The target is a subtilisin inhibitor domain-containing protein from Streptomyces laurentii.

Target sequence: MTLFSSPRTALSRLLLPAAALLLTVPAAPAHASGNWVQATVTDATGGSTTARLTCSPPQGHPHAAEACKQLAAVQGQISAIPADTSVSCGAVYDPVTASASGVWDGHRITYKKTFSNACLMRASTRAVFALDA

Starting minibinder sequence: NRIIRIIIKFIKRVYKMIKKMIEGYKFYKKNPDQYKGWTKKQIFKEFKKNFKKQFKKELKKFLKELA

Computed backbone of the complex, before any changes:
Amino acid sequence: MTLFSSPRTALSRLLLPAAALLLTVPAAPAHASGNWVQATVTDATGGSTTARLTCSPPQGHPHAAEACKQLAAVQGQISAIPADTSVSCGAVYDPVTASASGVWDGHRITYKKTFSNACLMRASTRAVFALDA
Amino acid sequence: NRIIRIIIKFIKRVYKMIKKMIEGYKFYKKNPDQYKGWTKKQIFKEFKKNFKKQFKKELKKFLKELA
Repeated sequence: MTLFSSPRTALSRLLLPAAALLLTVPAAPAHASGNWVQATVTDATGGSTTARLTCSPPQGHPHAAEACKQLAAVQGQISAIPADTSVSCGAVYDPVTASASGVWDGHRITYKKTFSNACLMRASTRAVFALDA
Repeated sequence: NRIIRIIIKFIKRVYKMIKKMIEGYKFYKKNPDQYKGWTKKQIFKEFKKNFKKQFKKELKKFLKELA
């Protein structure tokens, strides 16, 4: 009685290996979904600096640990980083463009904003776009 | 010939500085949030100050090239 129900379950087992293969694909995103951000700063002359920040472990960025901490606090939403109000910046016009793309907690993130100058960029984005050594 | 080229280079650099100042004013108008805590008068004064500083630098470079 119970043994004959097992043959139908055995046929379902053959289909389960195929379904298991589909489920194993998500396991790769856990390694590939490590938090990372590629950050670029472009100056007024068109010169640019790029760093690829990883966060497990923090690497590839002049201030990797600090940048990762700041991003974690806002779930990778660079626009949500609290500005550093202790910094006094002049109204100098020497524009810089901060741009970034990456993956944070399995979600793609993008960012792009032009600031009047580098001081305002650093005050607004903290360590994330601090790409100078 | 050489003196004329040095004069033309200086005029081009000054023209570029004027264009940058105009771009800065346009940027200020489009992005007032980046100038929080600044009055219009303070911003104009700061743009003028930065222009004068850069002009003095370019003038010094020009005079050095003539020597």

All structures and binding effects described here are computed, and none has been measured.

## Mutant 1

Engagement of the target by the variant carrying Glu46 to Ile and Phe47 to Asn is predicted to wane sharply. In the parent (the best design so far, here the starting one), both residues sit in the binder's second helix, where Glu46 rests against target Ala91 and Phe47 only grazes Ala91 and Tyr93. The mutant has no reliable modelled pose, and neither mutation is carried forward.

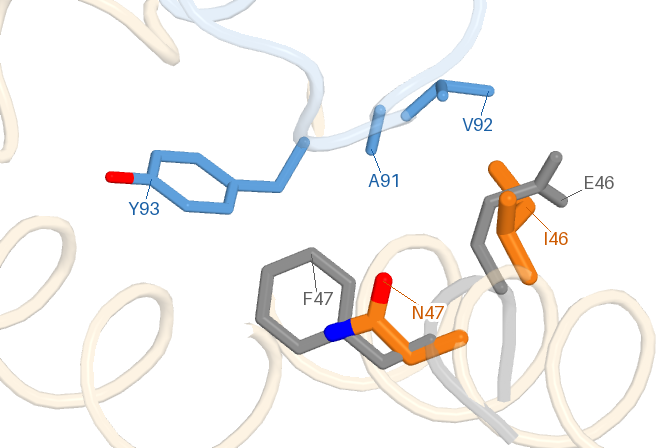
Glu46 to Ile and Phe47 to Asn, overlaid on the parent's pose near Ala91, Val92 and Tyr93, with old side chains gray, new ones orange and target residues blue. Only one of the repeated predictions is pictured each time, with dashes for its possible hydrogen bonds; a bond that most other predictions lack is treated as absent in the text.

## Mutant 2

If Glu23 to Asn and Phe27 to Arg are introduced into the binder, predicted binding weakens greatly. Both first-helix residues lie against target Tyr93 in the parent, and Phe27 also covers Thr114, Phe115 and Ser116. No dependable complex emerges. Arginine may suit this partly aromatic patch poorly, but the two effects cannot be separated.

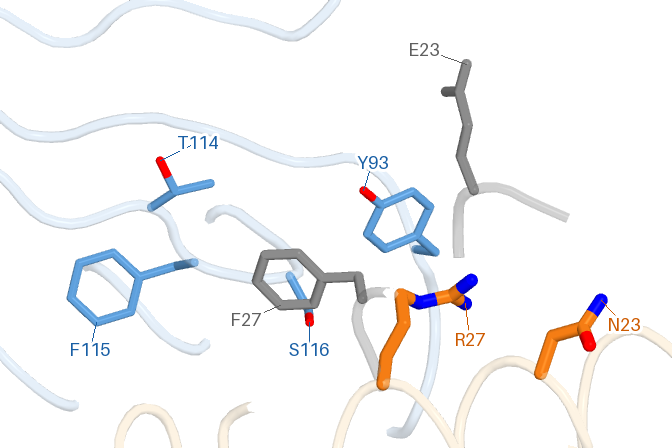
Glu23 to Asn and Phe27 to Arg, with target Tyr93, Thr114, Phe115 and Ser116.

## Mutant 3

This mutant combines Phe27 to Trp with Gln34 to Met; predicted target binding is greatly diminished. In the parent, Gln34, in the loop between the binder's helices, hydrogen bonds to the backbone of target Thr114 and Ser116 and leans on Phe115. Methionine lacks the amide for those bonds, and tryptophan may crowd the site Phe27 fills. With the pose uncertain, either could be responsible.

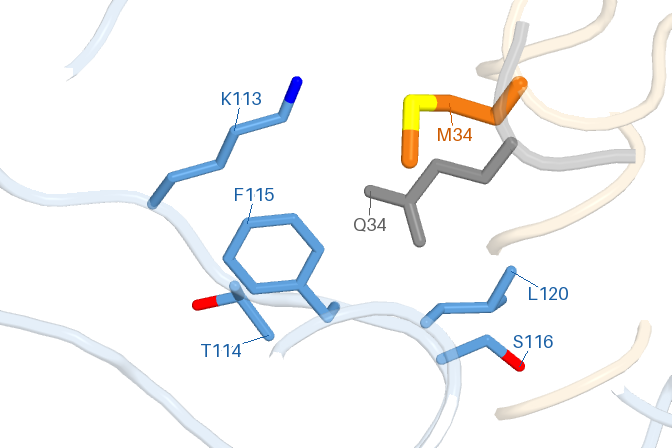
Gln34 to Met, overlaid on the parent's pose beside target Thr114, Phe115 and Ser116.

## Mutant 4

Glu46 to Ile alone is expected to weaken binding severely. The parent's glutamate contacts target Ala91, whereas the mutant cannot be placed with confidence. A flexible, polar side chain may suit this target loop better than a branched hydrocarbon. This mutation could by itself account for mutant 1, leaving the effect of Asn47 open.

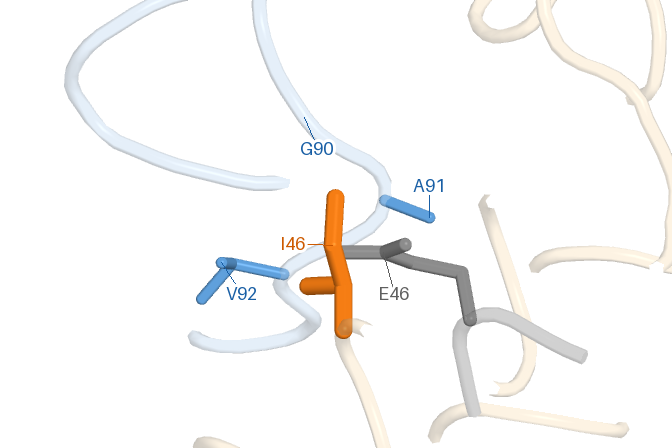
Glu46 to Ile, with target Gly90, Ala91 and Val92.

## Mutant 5

Were the binder to take on Gly24 to Trp and Tyr35 to Thr, the predicted result would be a large loss of binding. In the parent, first-helix Gly24 just brushes target Tyr93, while loop residue Tyr35 contacts Ala91 and hydrogen bonds to Ser116. No trustworthy pose remains. Tryptophan may not fit the space over glycine, and threonine may be too short to replace tyrosine.

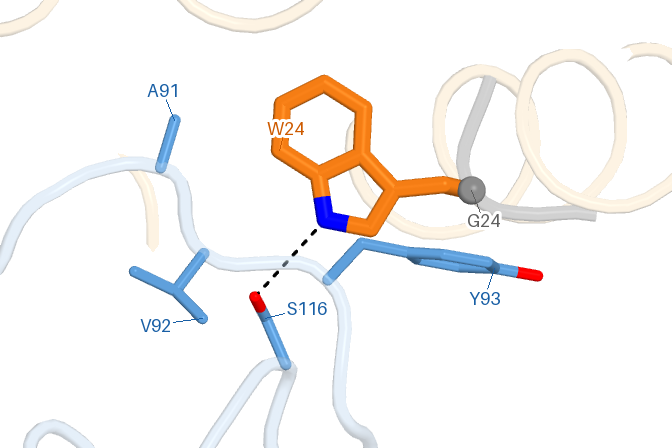
Gly24 to Trp, with target Ala91, Val92, Tyr93 and Ser116.

## Mutant 6

Engagement of the target by the Phe27 to Gln variant wanes in the prediction. Glutamine keeps the contact with target Tyr93 but gives up Thr114, Phe115 and Ser116, and the binder shifts. Binder Lys20 loses Tyr93 and its salt bridge to Asp94, and Gln34 loses its bond to the Thr114 backbone. New contacts from binder Gln34, Tyr35 and Trp38 to target Ser116, Leu120 and Ala83, respectively, do not compensate. The phenyl ring appears to anchor the binder across this patch.

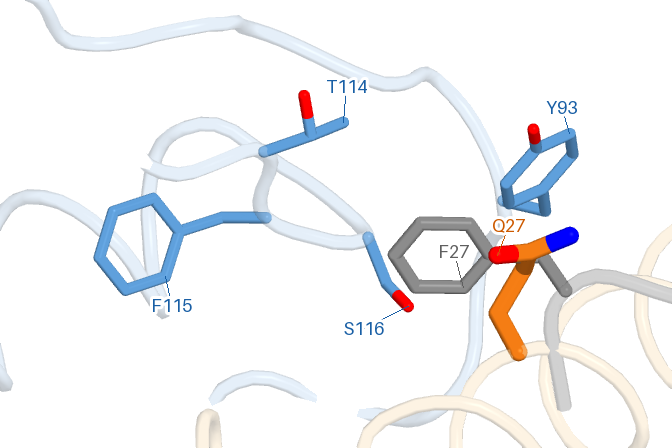
Phe27 to Gln, with target Tyr93, Thr114, Phe115 and Ser116.

## Mutant 7

If Trp38 to Leu is introduced into the binder's loop, binding is predicted to improve. Tryptophan touches target Gly90 and Ala91, and leucine only Ala91, but its neighbours gain contacts: binder Tyr35 with Ser116, Ile43 with Ala91 and Glu46 with Gly90. Removing the bulky indole may let the surrounding residues settle closer to the target. This mutant becomes the parent.

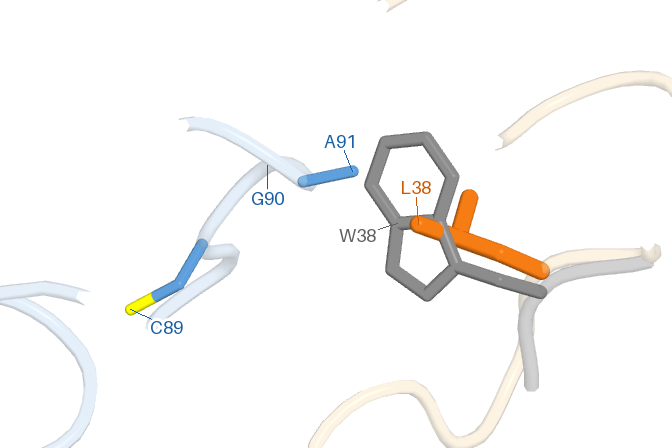
Trp38 to Leu, with target Cys89, Gly90 and Ala91.

## Mutant 8

Here Ile43 to Tyr accompanies Glu46 to Trp; predicted target binding is diminished. Tyr43, in the second helix, touches target Ala91 as isoleucine does. Trp46 reaches Ala91 and Val92 but forfeits the glutamate's Gly90 contact and its hydrogen bond to the Ala91 backbone. Binder Phe47 also leaves Ala91, while Asp33 gains a salt bridge to target Lys113. The lost hydrogen bond is a plausible cause, though neither mutation is isolated.

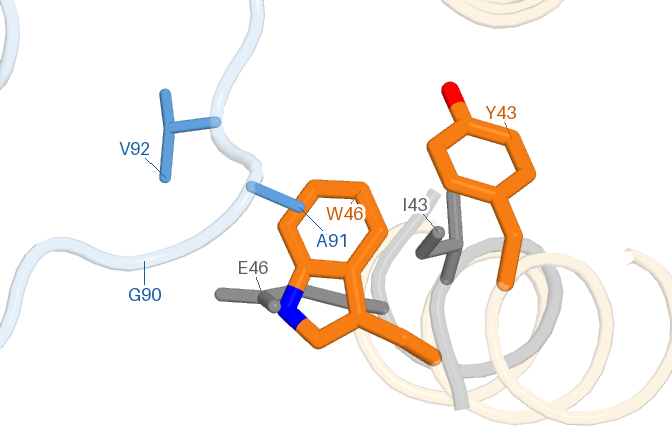
Ile43 to Tyr and Glu46 to Trp, with target Gly90, Ala91 and Val92.

## Mutant 9

Gln34 to Leu together with Phe47 to Trp is expected to weaken binding greatly. Leucine cannot reproduce the glutamine's hydrogen bonds to the backbone of target Thr114 and Ser116, and tryptophan adds bulk where Phe47 meets Ala91. The model finds no convincing arrangement, so both explanations remain conjecture.

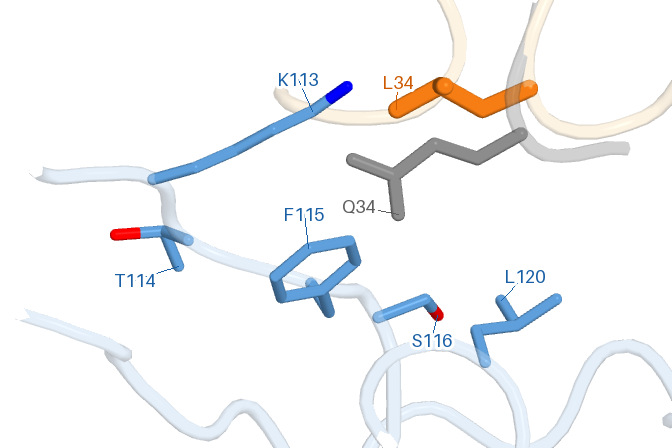
Gln34 to Leu, overlaid on the parent's pose beside target Thr114, Phe115 and Ser116.

## Mutant 10

Were the binder to take on Asn50 to Phe, a large loss of binding would be predicted. Asn50, in the second helix, has only a glancing contact with target Val92, and phenylalanine an equally marginal one with Tyr93. The ring finds little to rest on in this parent, but the contacts do not explain so large a drop.

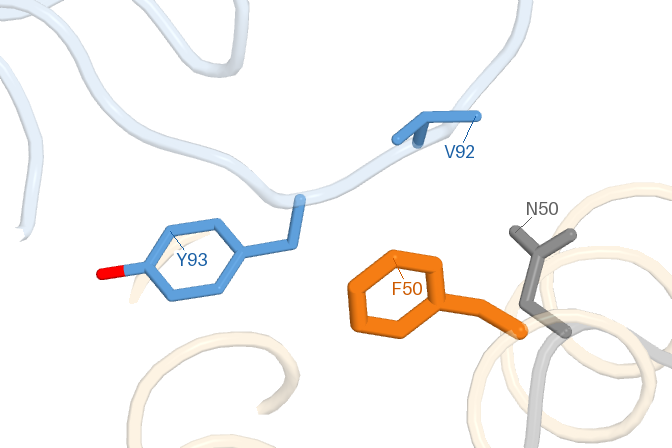
Asn50 to Phe, with target Val92 and Tyr93.

## Mutant 11

Engagement of the target by the variant with Leu38 to Phe and Phe47 to Asn is predicted to intensify. Phe38 touches target Gly90 as well as Ala91. Asn47 replaces a nonpolar contact at Ala91 with hydrogen bonds to the backbone of Ala91 and Tyr93, and it also meets Val92. Binder Lys20 packs against target Asp94 and Asn50 against Val92, while Tyr35 loses Ala91 and Glu46 loses Gly90. An amide seems well matched to the exposed backbone of this loop, although the gain belongs to the pair. Both mutations enter the parent.

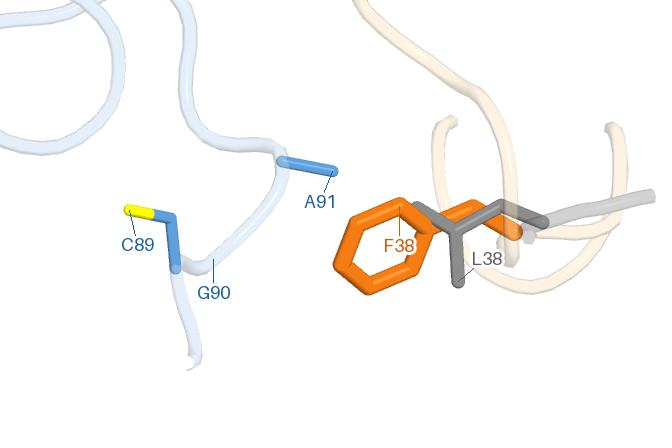
Leu38 to Phe, with target Cys89, Gly90 and Ala91.

## Mutant 12

If Phe38 to Tyr is introduced, predicted binding stays about the same. The ring still covers target Gly90 and Ala91, the mutant adds hydrogen bonds from this position to Ser88 and the Gly90 backbone, and binder Tyr35 regains Ala91. The new bonds may only repay the cost of stripping water from the polar groups. The parent keeps Phe38.

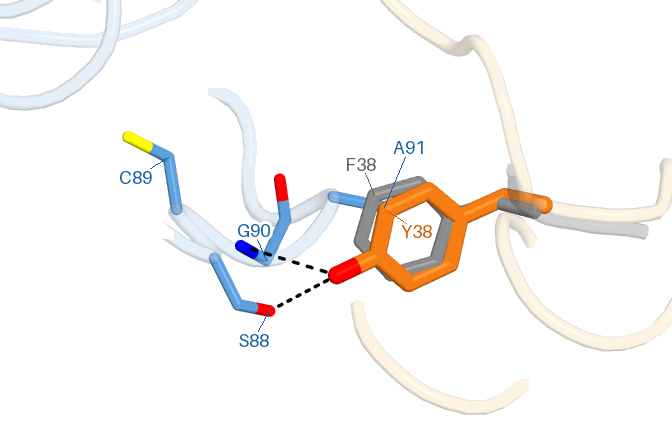
Phe38 to Tyr, with target Ser88, Cys89, Gly90 and Ala91.

## Mutant 13

This mutant pairs Lys20 to Asn with Phe27 to Arg; modelled target binding is sharply diminished. In the parent, first-helix Lys20 lies along target Tyr93 and Asp94 and forms a salt bridge with the latter. Asparagine removes that charge, and arginine removes the ring spanning target Tyr93 and Thr114 to Ser116. No reliable pose results, as in mutant 2, which shares Arg27.

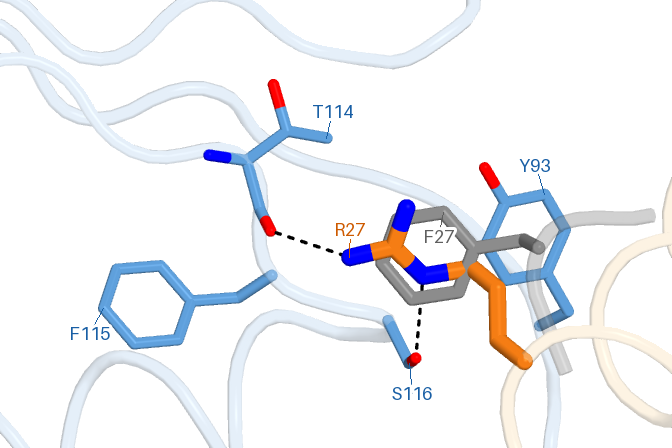
Phe27 to Arg, with target Tyr93, Thr114, Phe115 and Ser116.

## Mutant 14

Glu46 to Lys is expected to weaken binding drastically. The glutamate lies against target Ala91 and hydrogen bonds to its backbone, whereas the mutant has no well-defined placement. Lysine is also long and polar but cannot accept a hydrogen bond through its side chain, which suggests that the carboxylate itself matters.

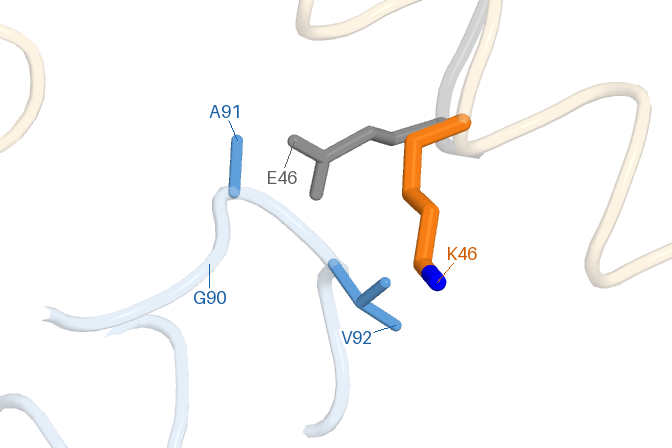
Glu46 to Lys, overlaid on the parent's pose beside target Gly90, Ala91 and Val92.

## Mutant 15

Were the binder to take on Gln34 to Phe and Asn47 to Leu, the computed result would be a severe loss of binding. Each mutation removes an amide that bonds to target backbone, at Thr114 and Ser116 for Gln34 and at Ala91 and Tyr93 for Asn47. The complex cannot be modelled confidently. Nonpolar side chains would presumably leave those backbone groups without partners, though each mutation's share is unknown.

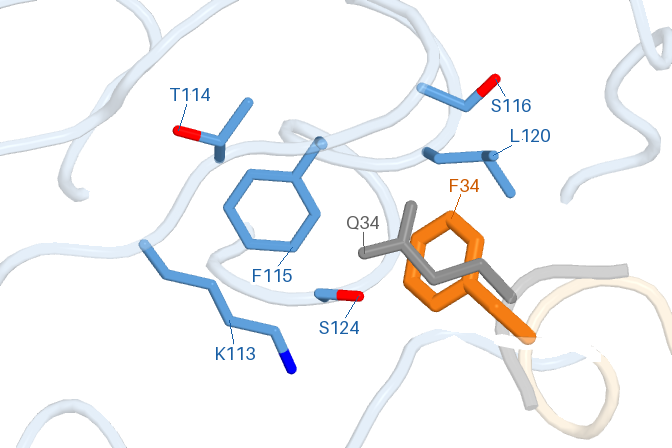
Gln34 to Phe, overlaid on the parent's pose beside target Thr114, Phe115 and Ser116.

## Mutant 16

Engagement of the target by the variant bearing Met21 to Leu and Asn50 to Phe intensifies in the prediction. Position 21, in the first helix, makes no persistent target contact in either form. Phe50 keeps the asparagine's contact with target Val92 and extends to Asp94. Binder Tyr35 recovers Ala91 and Glu46 recovers Gly90, while Lys20 leaves Tyr93 and Asp94, losing its salt bridge.

The contrast with mutant 10 suggests that Phe50 depends on its surroundings. Replacing Phe47, a helical turn away, with Asn may have made room for it, but Phe38 and Leu21 also differ. Both mutations are carried forward.

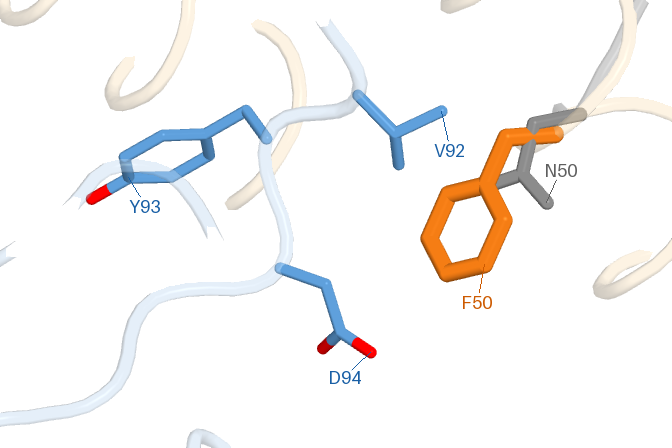
Asn50 to Phe, with target Val92, Tyr93 and Asp94.

## Mutant 17

If Lys20 to Gln and Tyr35 to Phe are introduced, binding is predicted to stay about the same. Lys20 in this parent hydrogen bonds to the backbone of target Ala44; glutamine instead lies against Tyr93 and bonds to its backbone. Phe35 retains the contacts with target Ala91 and Ser116 but lacks the hydrogen bond to Ser116. Binder Phe38 loses Cys89, and Glu46 loses Gly90. The lysine's charge and the tyrosine's hydroxyl seem dispensable, unless opposing effects cancel. The parent is retained.

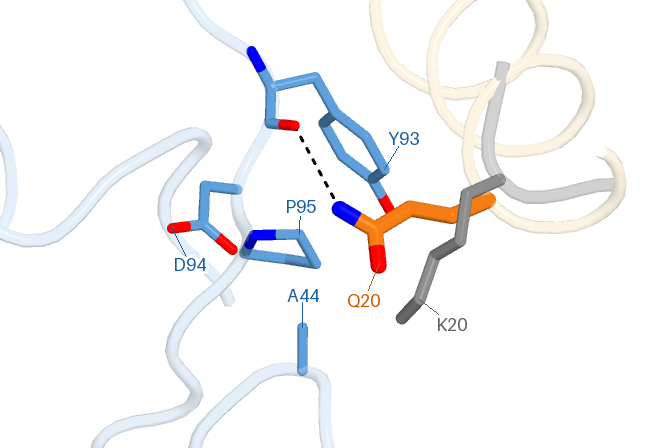
Lys20 to Gln, with target Ala44, Tyr93, Asp94 and Pro95.

## Mutant 18

Here Phe38 to Tyr is combined with Phe50 to Trp; predicted target binding is diminished. Tyr38 again bonds to target Ser88 and the Gly90 backbone but loses Cys89. Trp50 holds Val92 and loses Asp94, while binder Lys20 returns to Tyr93 and Asp94. Since Tyr38 alone is neutral in mutant 12, the larger ring at position 50 is the likelier cause, although the parents differ.

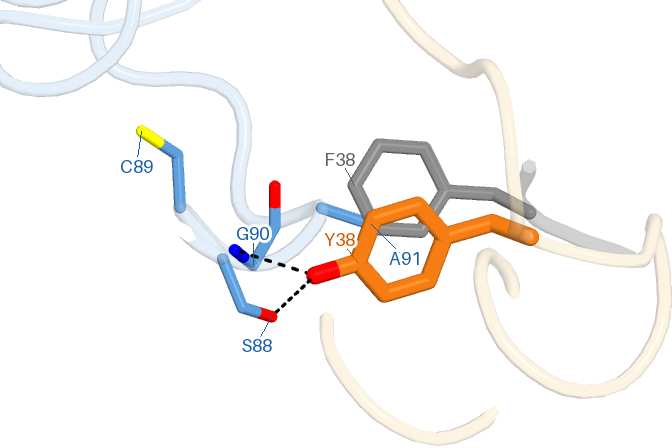
Phe38 to Tyr, with target Ser88, Cys89, Gly90 and Ala91.

## The resulting design and what the target favors

The best design overall is mutant 16, which differs from the start by Met21 to Leu, Trp38 to Phe, Phe47 to Asn and Asn50 to Phe. Its interface is confidently modelled, and its predicted binding is far better than that of the starting design.

Final sequence: NRIIRIIIKFIKRVYKMIKKLIEGYKFYKKNPDQYKGFTKKQIFKENKKFFKKQFKKELKKFLKELA

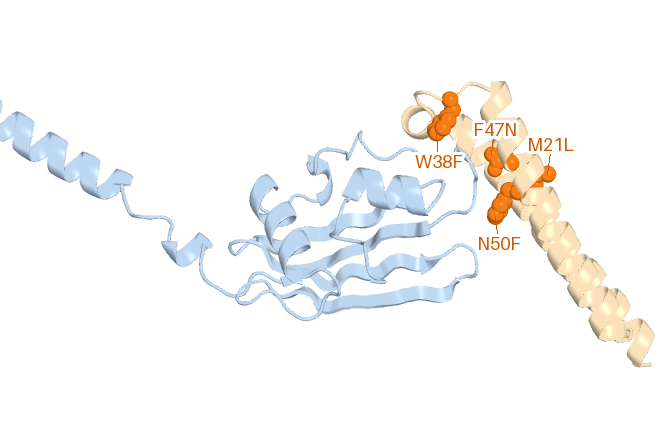
The final complex, with the target pale blue, the binder pale orange and side chains that differ from the start as orange spheres.

The predictions favor a binder that covers the target's Cys89 to Asp94 loop and its Thr114 to Ser116 segment, combining moderately sized rings with polar groups that bond to backbone. Binder Phe27 spans the two regions, with Glu23 beside it on target Tyr93. Phenylalanine or tyrosine suits binder positions 35 and 38, next to target Ala91, which binder Ile43 also touches. Phenylalanine at position 50 covers target Val92 and Asp94, but is favored only in the company of Leu21, Phe38 and Asn47.

The main polar contacts come from binder Gln34, to the backbone of target Thr114 and Ser116, and from Glu46 and Asn47, to the backbone around Ala91 to Tyr93. The evidence is most direct for Glu46, since positions 34 and 47 change only alongside other mutations. The salt bridge from binder Lys20 to target Asp94 appears optional.

The predictions argue against replacing Glu46, putting a polar or charged residue at position 27, or making Gln34 and Asn47 nonpolar. They also counsel caution with tryptophan: every mutant that introduces it fares worse, always with a second mutation present, and exchanging Trp38 for leucine improves predicted binding.